# Fitting an antibody to a DOMON domain

How does an antibody grip a surface where opposite charges sit side by side? The target, a DOMON domain-containing protein from Cyanophyceae, presents a strand rich in glutamate and lysine, with a short helix and hydrophobic side chains nearby. Covering polar groups strips away their water, so a binder must offer replacement partners.

All structures and binding outcomes here come from computation, not measurement.

Target sequence: MAKKVVGIHLVCRQRLRVEELGNGKFKSGHWKIAESSANTAQYLALHESKNQPSYKQGIIEKWERSSERPDRIIFYVKATDEQKEWVGGGTGEKGYLWSDE

Starting antibody Fv: VH: EVQLVQSGAEVKKPGSSVKVSCKASGGSLKYYAVSWVRQAPGQGLEWMGVINVFFGLTNYAQKFQGRVTITADESTSTAYMELSSLRSEDTAVYYCARSTKPLRGFDSWGQGTLVTVSS VL: NFMLTQPHSVSESPGKTVTISCTRSSGSITSSYVQWYQQRPGSAPTTVIYENKPFPSGVPDRFSGSIDSSSNSASLTISGLKTEDEADYYCQSYDFLSDTLVFGGGTKLTVL

Backbone model:
Amino acid sequence: MAKKVVGIHLVCRQRLRVEELGNGKFKSGHWKIAESSANTAQYLALHESKNQPSYKQGIIEKWERSSERPDRIIFYVKATDEQKEWVGGGTGEKGYLWSDE
Amino acid sequence: EVQLVQSGAEVKKPGSSVKVSCKASGGSLKYYAVSWVRQAPGQGLEWMGVINVFFGLTNYAQKFQGRVTITADESTSTAYMELSSLRSEDTAVYYCARSTKPLRGFDSWGQGTLVTVSS
Amino acid sequence: NFMLTQPHSVSESPGKTVTISCTRSSGSITSSYVQWYQQRPGSAPTTVIYENKPFPSGVPDRFSGSIDSSSNSASLTISGLKTEDEADYYCQSYDFLSDTLVFGGGTKLTVL
Repeated sequence: MAKKVVGIHLVCRQRLRVEELGNGKFKSGHWKIAESSANTAQYLALHESKNQPSYKQGIIEKWERSSERPDRIIFYVKATDEQKEWVGGGTGEKGYLWSDE
Repeated sequence: EVQLVQSGAEVKKPGSSVKVSCKASGGSLKYYAVSWVRQAPGQGLEWMGVINVFFGLTNYAQKFQGRVTITADESTSTAYMELSSLRSEDTAVYYCARSTKPLRGFDSWGQGTLVTVSS
Repeated sequence: NFMLTQPHSVSESPGKTVTISCTRSSGSITSSYVQWYQQRPGSAPTTVIYENKPFPSGVPDRFSGSIDSSSNSASLTISGLKTEDEADYYCQSYDFLSDTLVFGGGTKLTVL
């Protein structure tokens, strides 16, 4: 069984790319993320840096293609309280939690 | 190609409950959301609720809150919808439908399950 | 919650073009994507428009979706009508803040 992206961790300095929508929900974009990853990812976590826990995180309820930047995605997220530690061993500003199977 | 295969038709008495199953064949529900949609004879489609299978989190249409329970067993790739306190107006075809997120369009539909409520 | 209103029925001749409307009662039609489902008699629905665009698998290019913010509506357009296009068509949208999916009332398309 091919591994799937389950969680998306992104570096977002100065706590940018969060727009509160009310009812404990926010949106975050415009991120360059593959649709296949966006489709399987269950949570989003935004970090000021890789060595800090997320400052904003939650359950992805939908995503949309950005009309301003068509190669990018906007996530719509139900905020949760549990901060996430960074995941991912690469040097980029994107980290993925993969399925164990 | 994933196929959603639902349990067979049921005839129920008023006041009873029904539980309809929806099994993904050729794929998994683990990373998907499953909605339940019903259609009374000669009527349109009516959304009942959705489950995010990964977290087991549900949202129900207000009309069905308190009567509907949607569950999933990710190990068997099967979602369930249980409707309690059945009345004659609950006679309908019940469909499951899959989406990549709880609040996105459906990419697959089950074949439907007729539930008839009669005395 | 909002409602999506569709004409009860539409008809058109083979080879012609038909447009089915879907008008949102409150809030902007542009706030969410619109889906369209086709349902032939006795069958389950199938997806023909996904997020304002033709569903990528199995849907002919003659099906298209559009949004008109001035009339607060979405439209399904079918060109080159074929008799096999006779079906009920439902639009669907959602409200992220209320966690609600909404269907239009449905439109019966007759190809004469």

Numbering is sequential along each chain, not by an antibody scheme. Residues without a heavy-chain or light-chain label belong to the target. Each round modifies the template, the best design so far.

## Round 1

Heavy-chain R104 hydrogen-bonds to target N39 and rests against K62 and W63, while light-chain T100 has no stable contact. What follows from heavy-chain R104S with light-chain T100Q?

The pair is predicted to strengthen binding and enters the template. Neither new residue keeps a target contact. Removing a positive charge beside K62 may help, but the two effects cannot be separated.

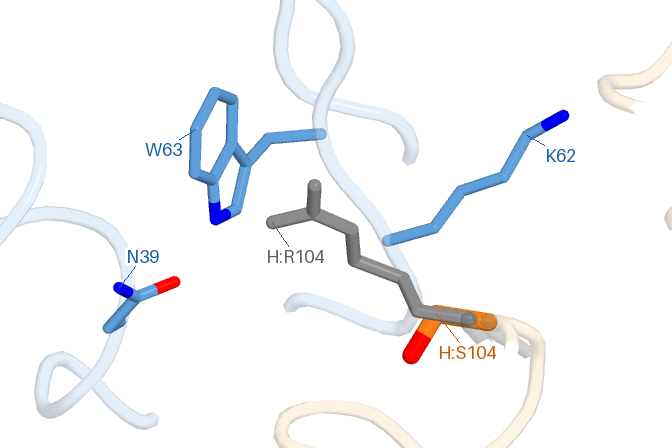
Heavy-chain R104S near N39, K62 and W63, with the old side chain gray, the new orange and target residues blue. Only one of the repeated predictions is pictured each time, with dashes for its possible hydrogen bonds; some don't hold up in repeat predictions, and the text doesn't count them.

## Round 2

Heavy-chain F55 touches Q42 and I59, heavy-chain P102 touches E61, and light-chain F96 nestles among L21, K25, E61 and Y76. How does heavy-chain F55W/P102R with light-chain F96V fare?

It is expected to reduce affinity, so the template stands. The tryptophan adds contacts with Y43 and the Q42 backbone, and the arginine forms a salt bridge with E61. The valine keeps only a backbone hydrogen bond to K25, and its lost packing may outweigh those gains.

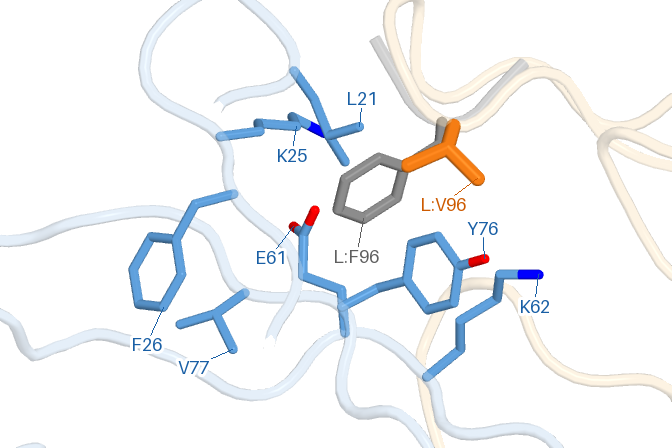
Light-chain F96V among target L21, K25, E61 and Y76.

## Round 3

Heavy-chain K101 hydrogen-bonds to the backbone of A38, N39 and A41, heavy-chain F54 lies against V6 and Q42, and light-chain F96 covers the L21 and Y76 patch. What about heavy-chain F54Y/K101N with light-chain F96M?

The set is computed to be strongly unfavorable and is dropped. The antibody shifts, the tyrosine moves to Y43, the asparagine only grazes the target, and the methionine loses the ring's packing. Lysine probably suits the carbonyls at the helix end, although no single substitution can be blamed.

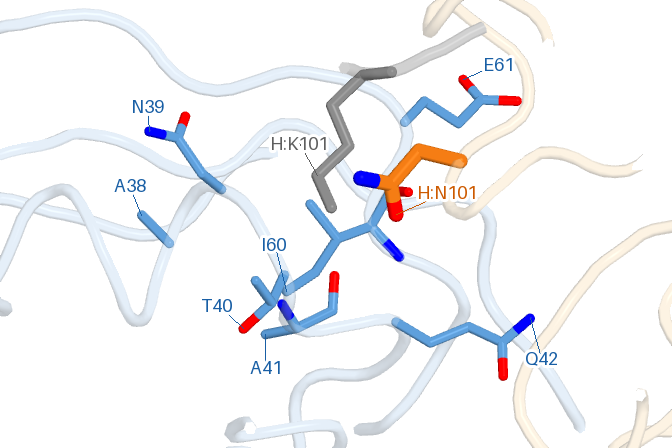
Heavy-chain K101N beside target A38, N39 and A41.

## Round 4

Light-chain F96 meets L21, K25, E61 and Y76 with a single ring. What does the larger light-chain F96W do?

Binding is predicted to weaken, and phenylalanine stays. Tryptophan retains most partners and reaches K62 and V77, but leaves E61. The patch seems to select for shape as well as aromatic character.

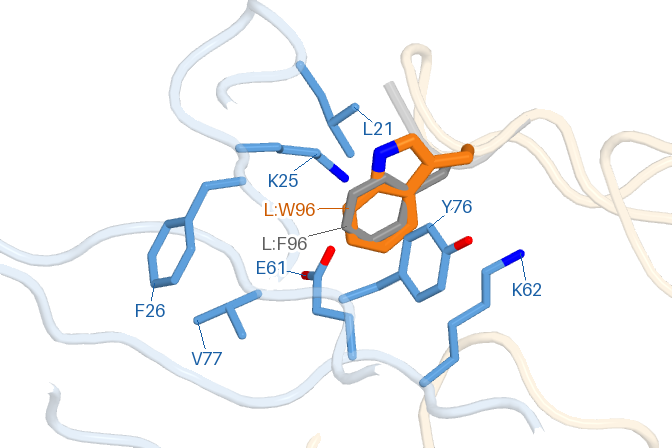
Light-chain F96W among target L21, K25, Y76 and V77.

## Round 5

Heavy-chain F55 contacts Q42 and I59. Heavy-chain P102 and L103 both touch E61, the leucine also making a backbone-to-backbone hydrogen bond. Where does heavy-chain F55R/P102G/L103I lead?

It is expected to reduce affinity sharply and is discarded. Glycine and isoleucine merely brush E61 and K62, while the arginine takes over the backbone of A38, N39 and A41 from heavy-chain K101. Competition for that site and a loosened CDR-H3 loop may both contribute.

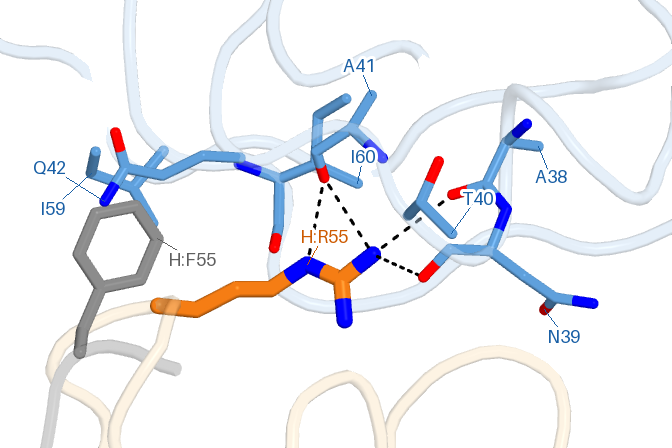
Heavy-chain F55R near target A38, N39, A41 and I60, with the old binder overlaid on the new pose.

## Round 6

Heavy-chain Y31 leans on K4. Does removing its hydroxyl through heavy-chain Y31F matter?

Predicted affinity is essentially unchanged, and the template stands. The ring touches K4 and V6, and heavy-chain N52 gains a hydrogen bond to Q42. The hydroxyl appears dispensable.

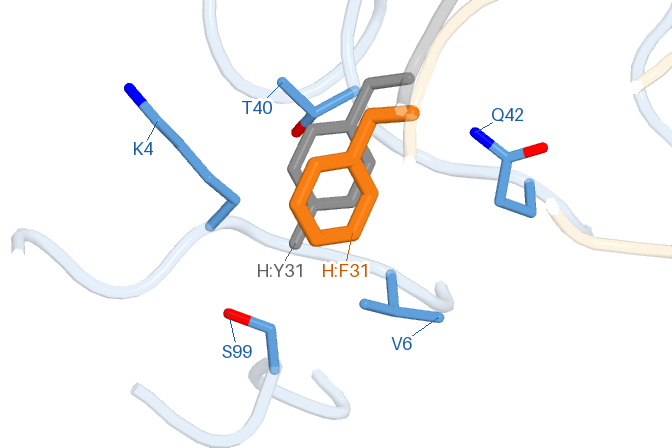
Heavy-chain Y31F beside target K4 and V6.

## Round 7

What happens when heavy-chain Y31I/F55W/P102E replaces the tyrosine on K4, the phenylalanine on Q42 and I59, and the proline on E61?

The trio is computed to be neutral and is not kept. Isoleucine contacts K4, T40 and Q42, and tryptophan again adds Y43 and a bond to the Q42 backbone. The glutamate sits against the like-charged E61, so gains and repulsion may cancel.

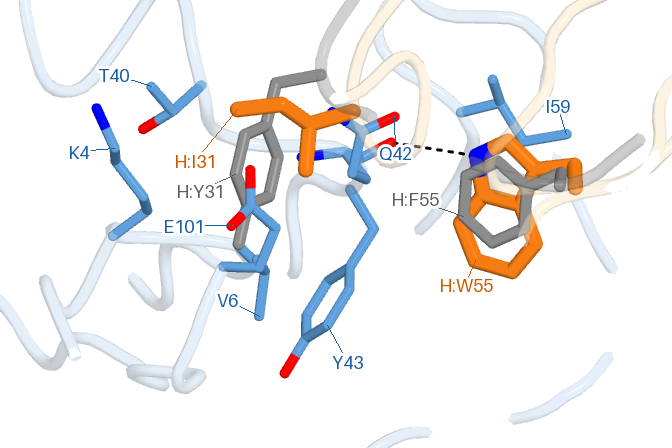
Heavy-chain Y31I/F55W near target K4, T40, Q42, Y43 and I59.

## Round 8

Heavy-chain P102 rests on E61, and its ring restricts the backbone. What does heavy-chain P102V do alone?

Binding is predicted to stay level, so proline remains. Valine also rests on E61, and light-chain Y94 gains hydrogen bonds to K62 and E64. Proline's rigidity seems unnecessary here.

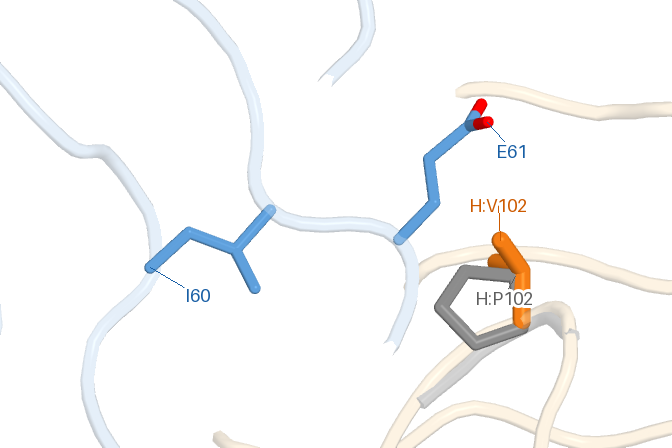
Heavy-chain P102V beside target I60 and E61.

## Round 9

Heavy-chain Y31 touches K4, and heavy-chain L103 pairs with the E61 backbone. How do the polar replacements in heavy-chain Y31Q/L103K fare?

They are predicted to weaken binding greatly and are dropped. No reliable bound arrangement emerges, so contacts cannot explain the result. Since heavy-chain position 31 tolerates other residues, suspicion falls on the lysine, without proof.

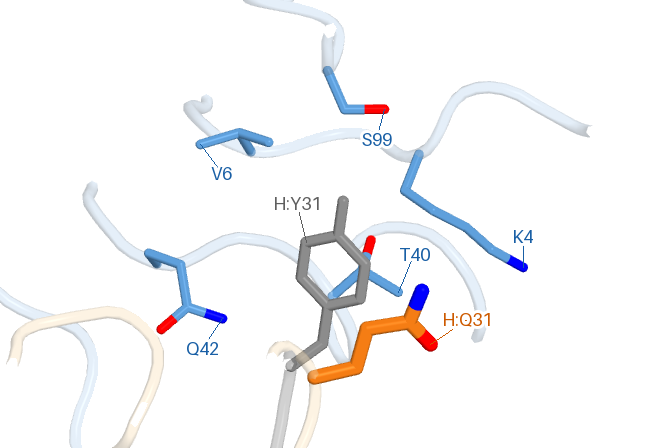
Heavy-chain Y31Q near target K4, V6 and T40, with the variant overlaid on the earlier pose.

## Round 10

Heavy-chain T100 sits against N39 in the target helix. What comes of heavy-chain T100H?

This substitution is expected to enhance affinity and joins the template. Histidine still meets N39, while hydrogen bonds appear from heavy-chain N52 to Q42 and light-chain S32 to K62. Its flat, polar ring may fit the N39 amide better and settle neighboring loops.

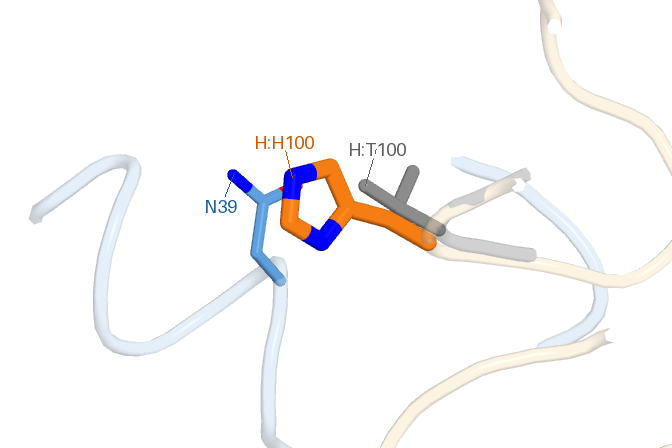
Heavy-chain T100H beside target N39.

## Round 11

Heavy-chain F54 lies across V6 and Q42. Does adding a hydroxyl with heavy-chain F54Y make a difference?

The computed effect is negligible, leaving the template as it is. Tyrosine keeps both partners, which suggests that the shared ring does the work.

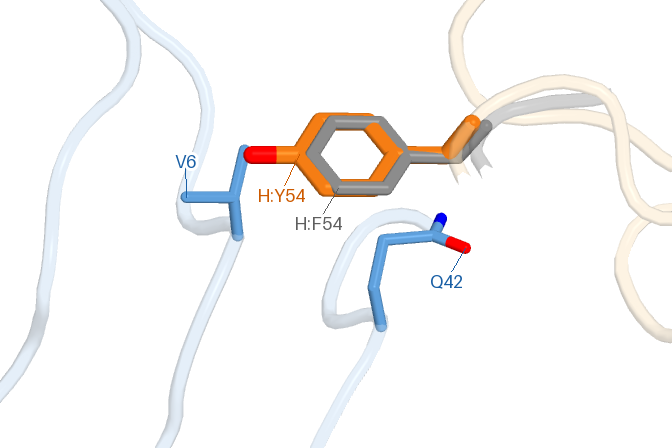
Heavy-chain F54Y against target V6 and Q42.

## Round 12

Heavy-chain N59 only skims E61, whereas heavy-chain L103 presses against it and bonds to its backbone. What does heavy-chain N59S/L103D bring?

The pair is computed to be highly unfavorable and is set aside. Serine makes no lasting contact, aspartate touches K62 without the E61 bond, and heavy-chain H100 and K101 lose their packing against N39. Plausibly, a carboxylate near E61 disrupts the backbone pairing, though it is not tested alone.

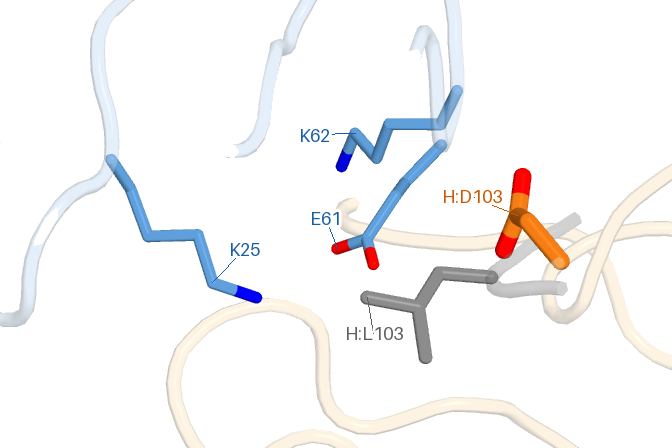
Heavy-chain L103D near target K25, E61 and K62.

## Round 13

Light-chain D99 forms a salt bridge with K25 but also lies near the negative E61. What if light-chain D99T removes its charge?

Affinity is expected to hold steady, and the template is retained. Threonine hydrogen-bonds to K25, so lost attraction may balance relieved repulsion.

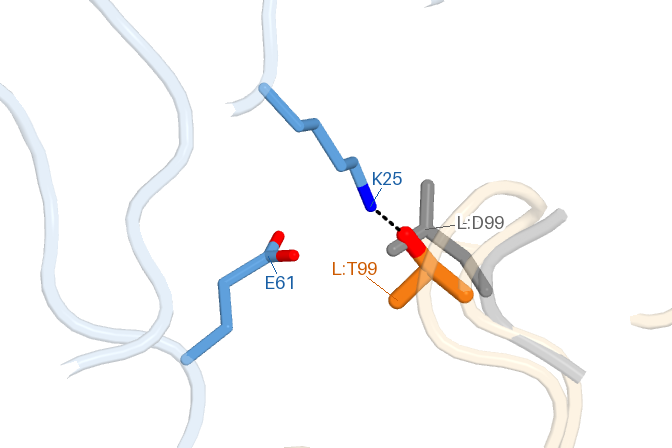
Light-chain D99T near target K25 and E61.

## Round 14

Light-chain Y94 scarcely reaches K62, light-chain D99 pairs with K25, and heavy-chain F54 covers V6 and Q42. How does light-chain Y94D/D99T combine with heavy-chain F54Y?

Together they are predicted to strengthen binding, and all enter the template. The new aspartate forms a salt bridge with K62 despite nearby E64, threonine bonds to K25, and the new tyrosine keeps V6 and Q42. The bridge is a plausible cause, since the other two substitutions are neutral singly, but the gain may require the combination.

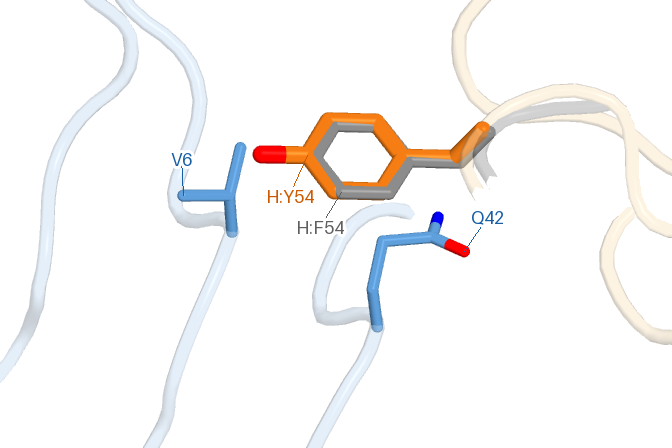
Heavy-chain F54Y beside target V6 and Q42.

## Round 15

Light-chain Y33 lies on E64 and makes hydrogen bonds with E64 and the R65 backbone. What does a positive charge do here, through light-chain Y33K?

Predicted binding hardly moves, so tyrosine stays. Lysine touches E64 but loses both hydrogen bonds, and light-chain D94 no longer sits close to E64. Eased repulsion may offset the loss.

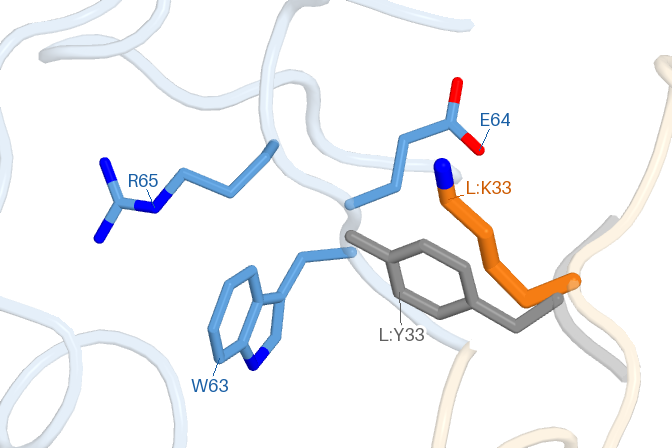
Light-chain Y33K beside target W63, E64 and R65.

## What this target wants

The best design is the round 14 template, carrying heavy-chain F54Y/T100H/R104S and light-chain Y94D/D99T/T100Q. It is predicted to bind far more strongly than the start, with a confidently modelled interface.

Its sequence: VH: EVQLVQSGAEVKKPGSSVKVSCKASGGSLKYYAVSWVRQAPGQGLEWMGVINVYFGLTNYAQKFQGRVTITADESTSTAYMELSSLRSEDTAVYYCARSHKPLSGFDSWGQGTLVTVSS VL: NFMLTQPHSVSESPGKTVTISCTRSSGSITSSYVQWYQQRPGSAPTTVIYENKPFPSGVPDRFSGSIDSSSNSASLTISGLKTEDEADYYCQSDDFLSTQLVFGGGTKLTVL

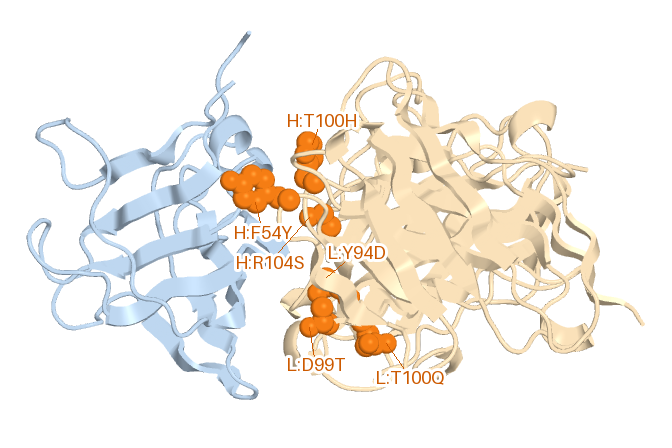
The whole final complex, with the target pale blue, the binder pale orange and side chains that differ from the start as orange spheres.

The predictions favor three anchors: lysine at heavy-chain 101 for the helix-end backbone, leucine at heavy-chain 103 along E61, and phenylalanine at light-chain 96 against L21 and Y76. Every variant altering one of them is predicted to weaken binding, although only the phenylalanine is tested alone.

Around these, they favor histidine at heavy-chain 100 against N39 and, within the combinations tried, serine at heavy-chain 104 and aspartate at light-chain 94 facing K62. Aromatic rings at heavy-chain 54 and 55 cover V6, Q42 and I59, while heavy-chain 31 and 102 and light-chain 33 and 99 allow some variety.

The predictions argue against resizing the light-chain 96 ring, putting charge at heavy-chain 103, or letting an arginine at heavy-chain 55 compete with the anchoring lysine. On this mixed surface, each new charge must be weighed against all its neighbors.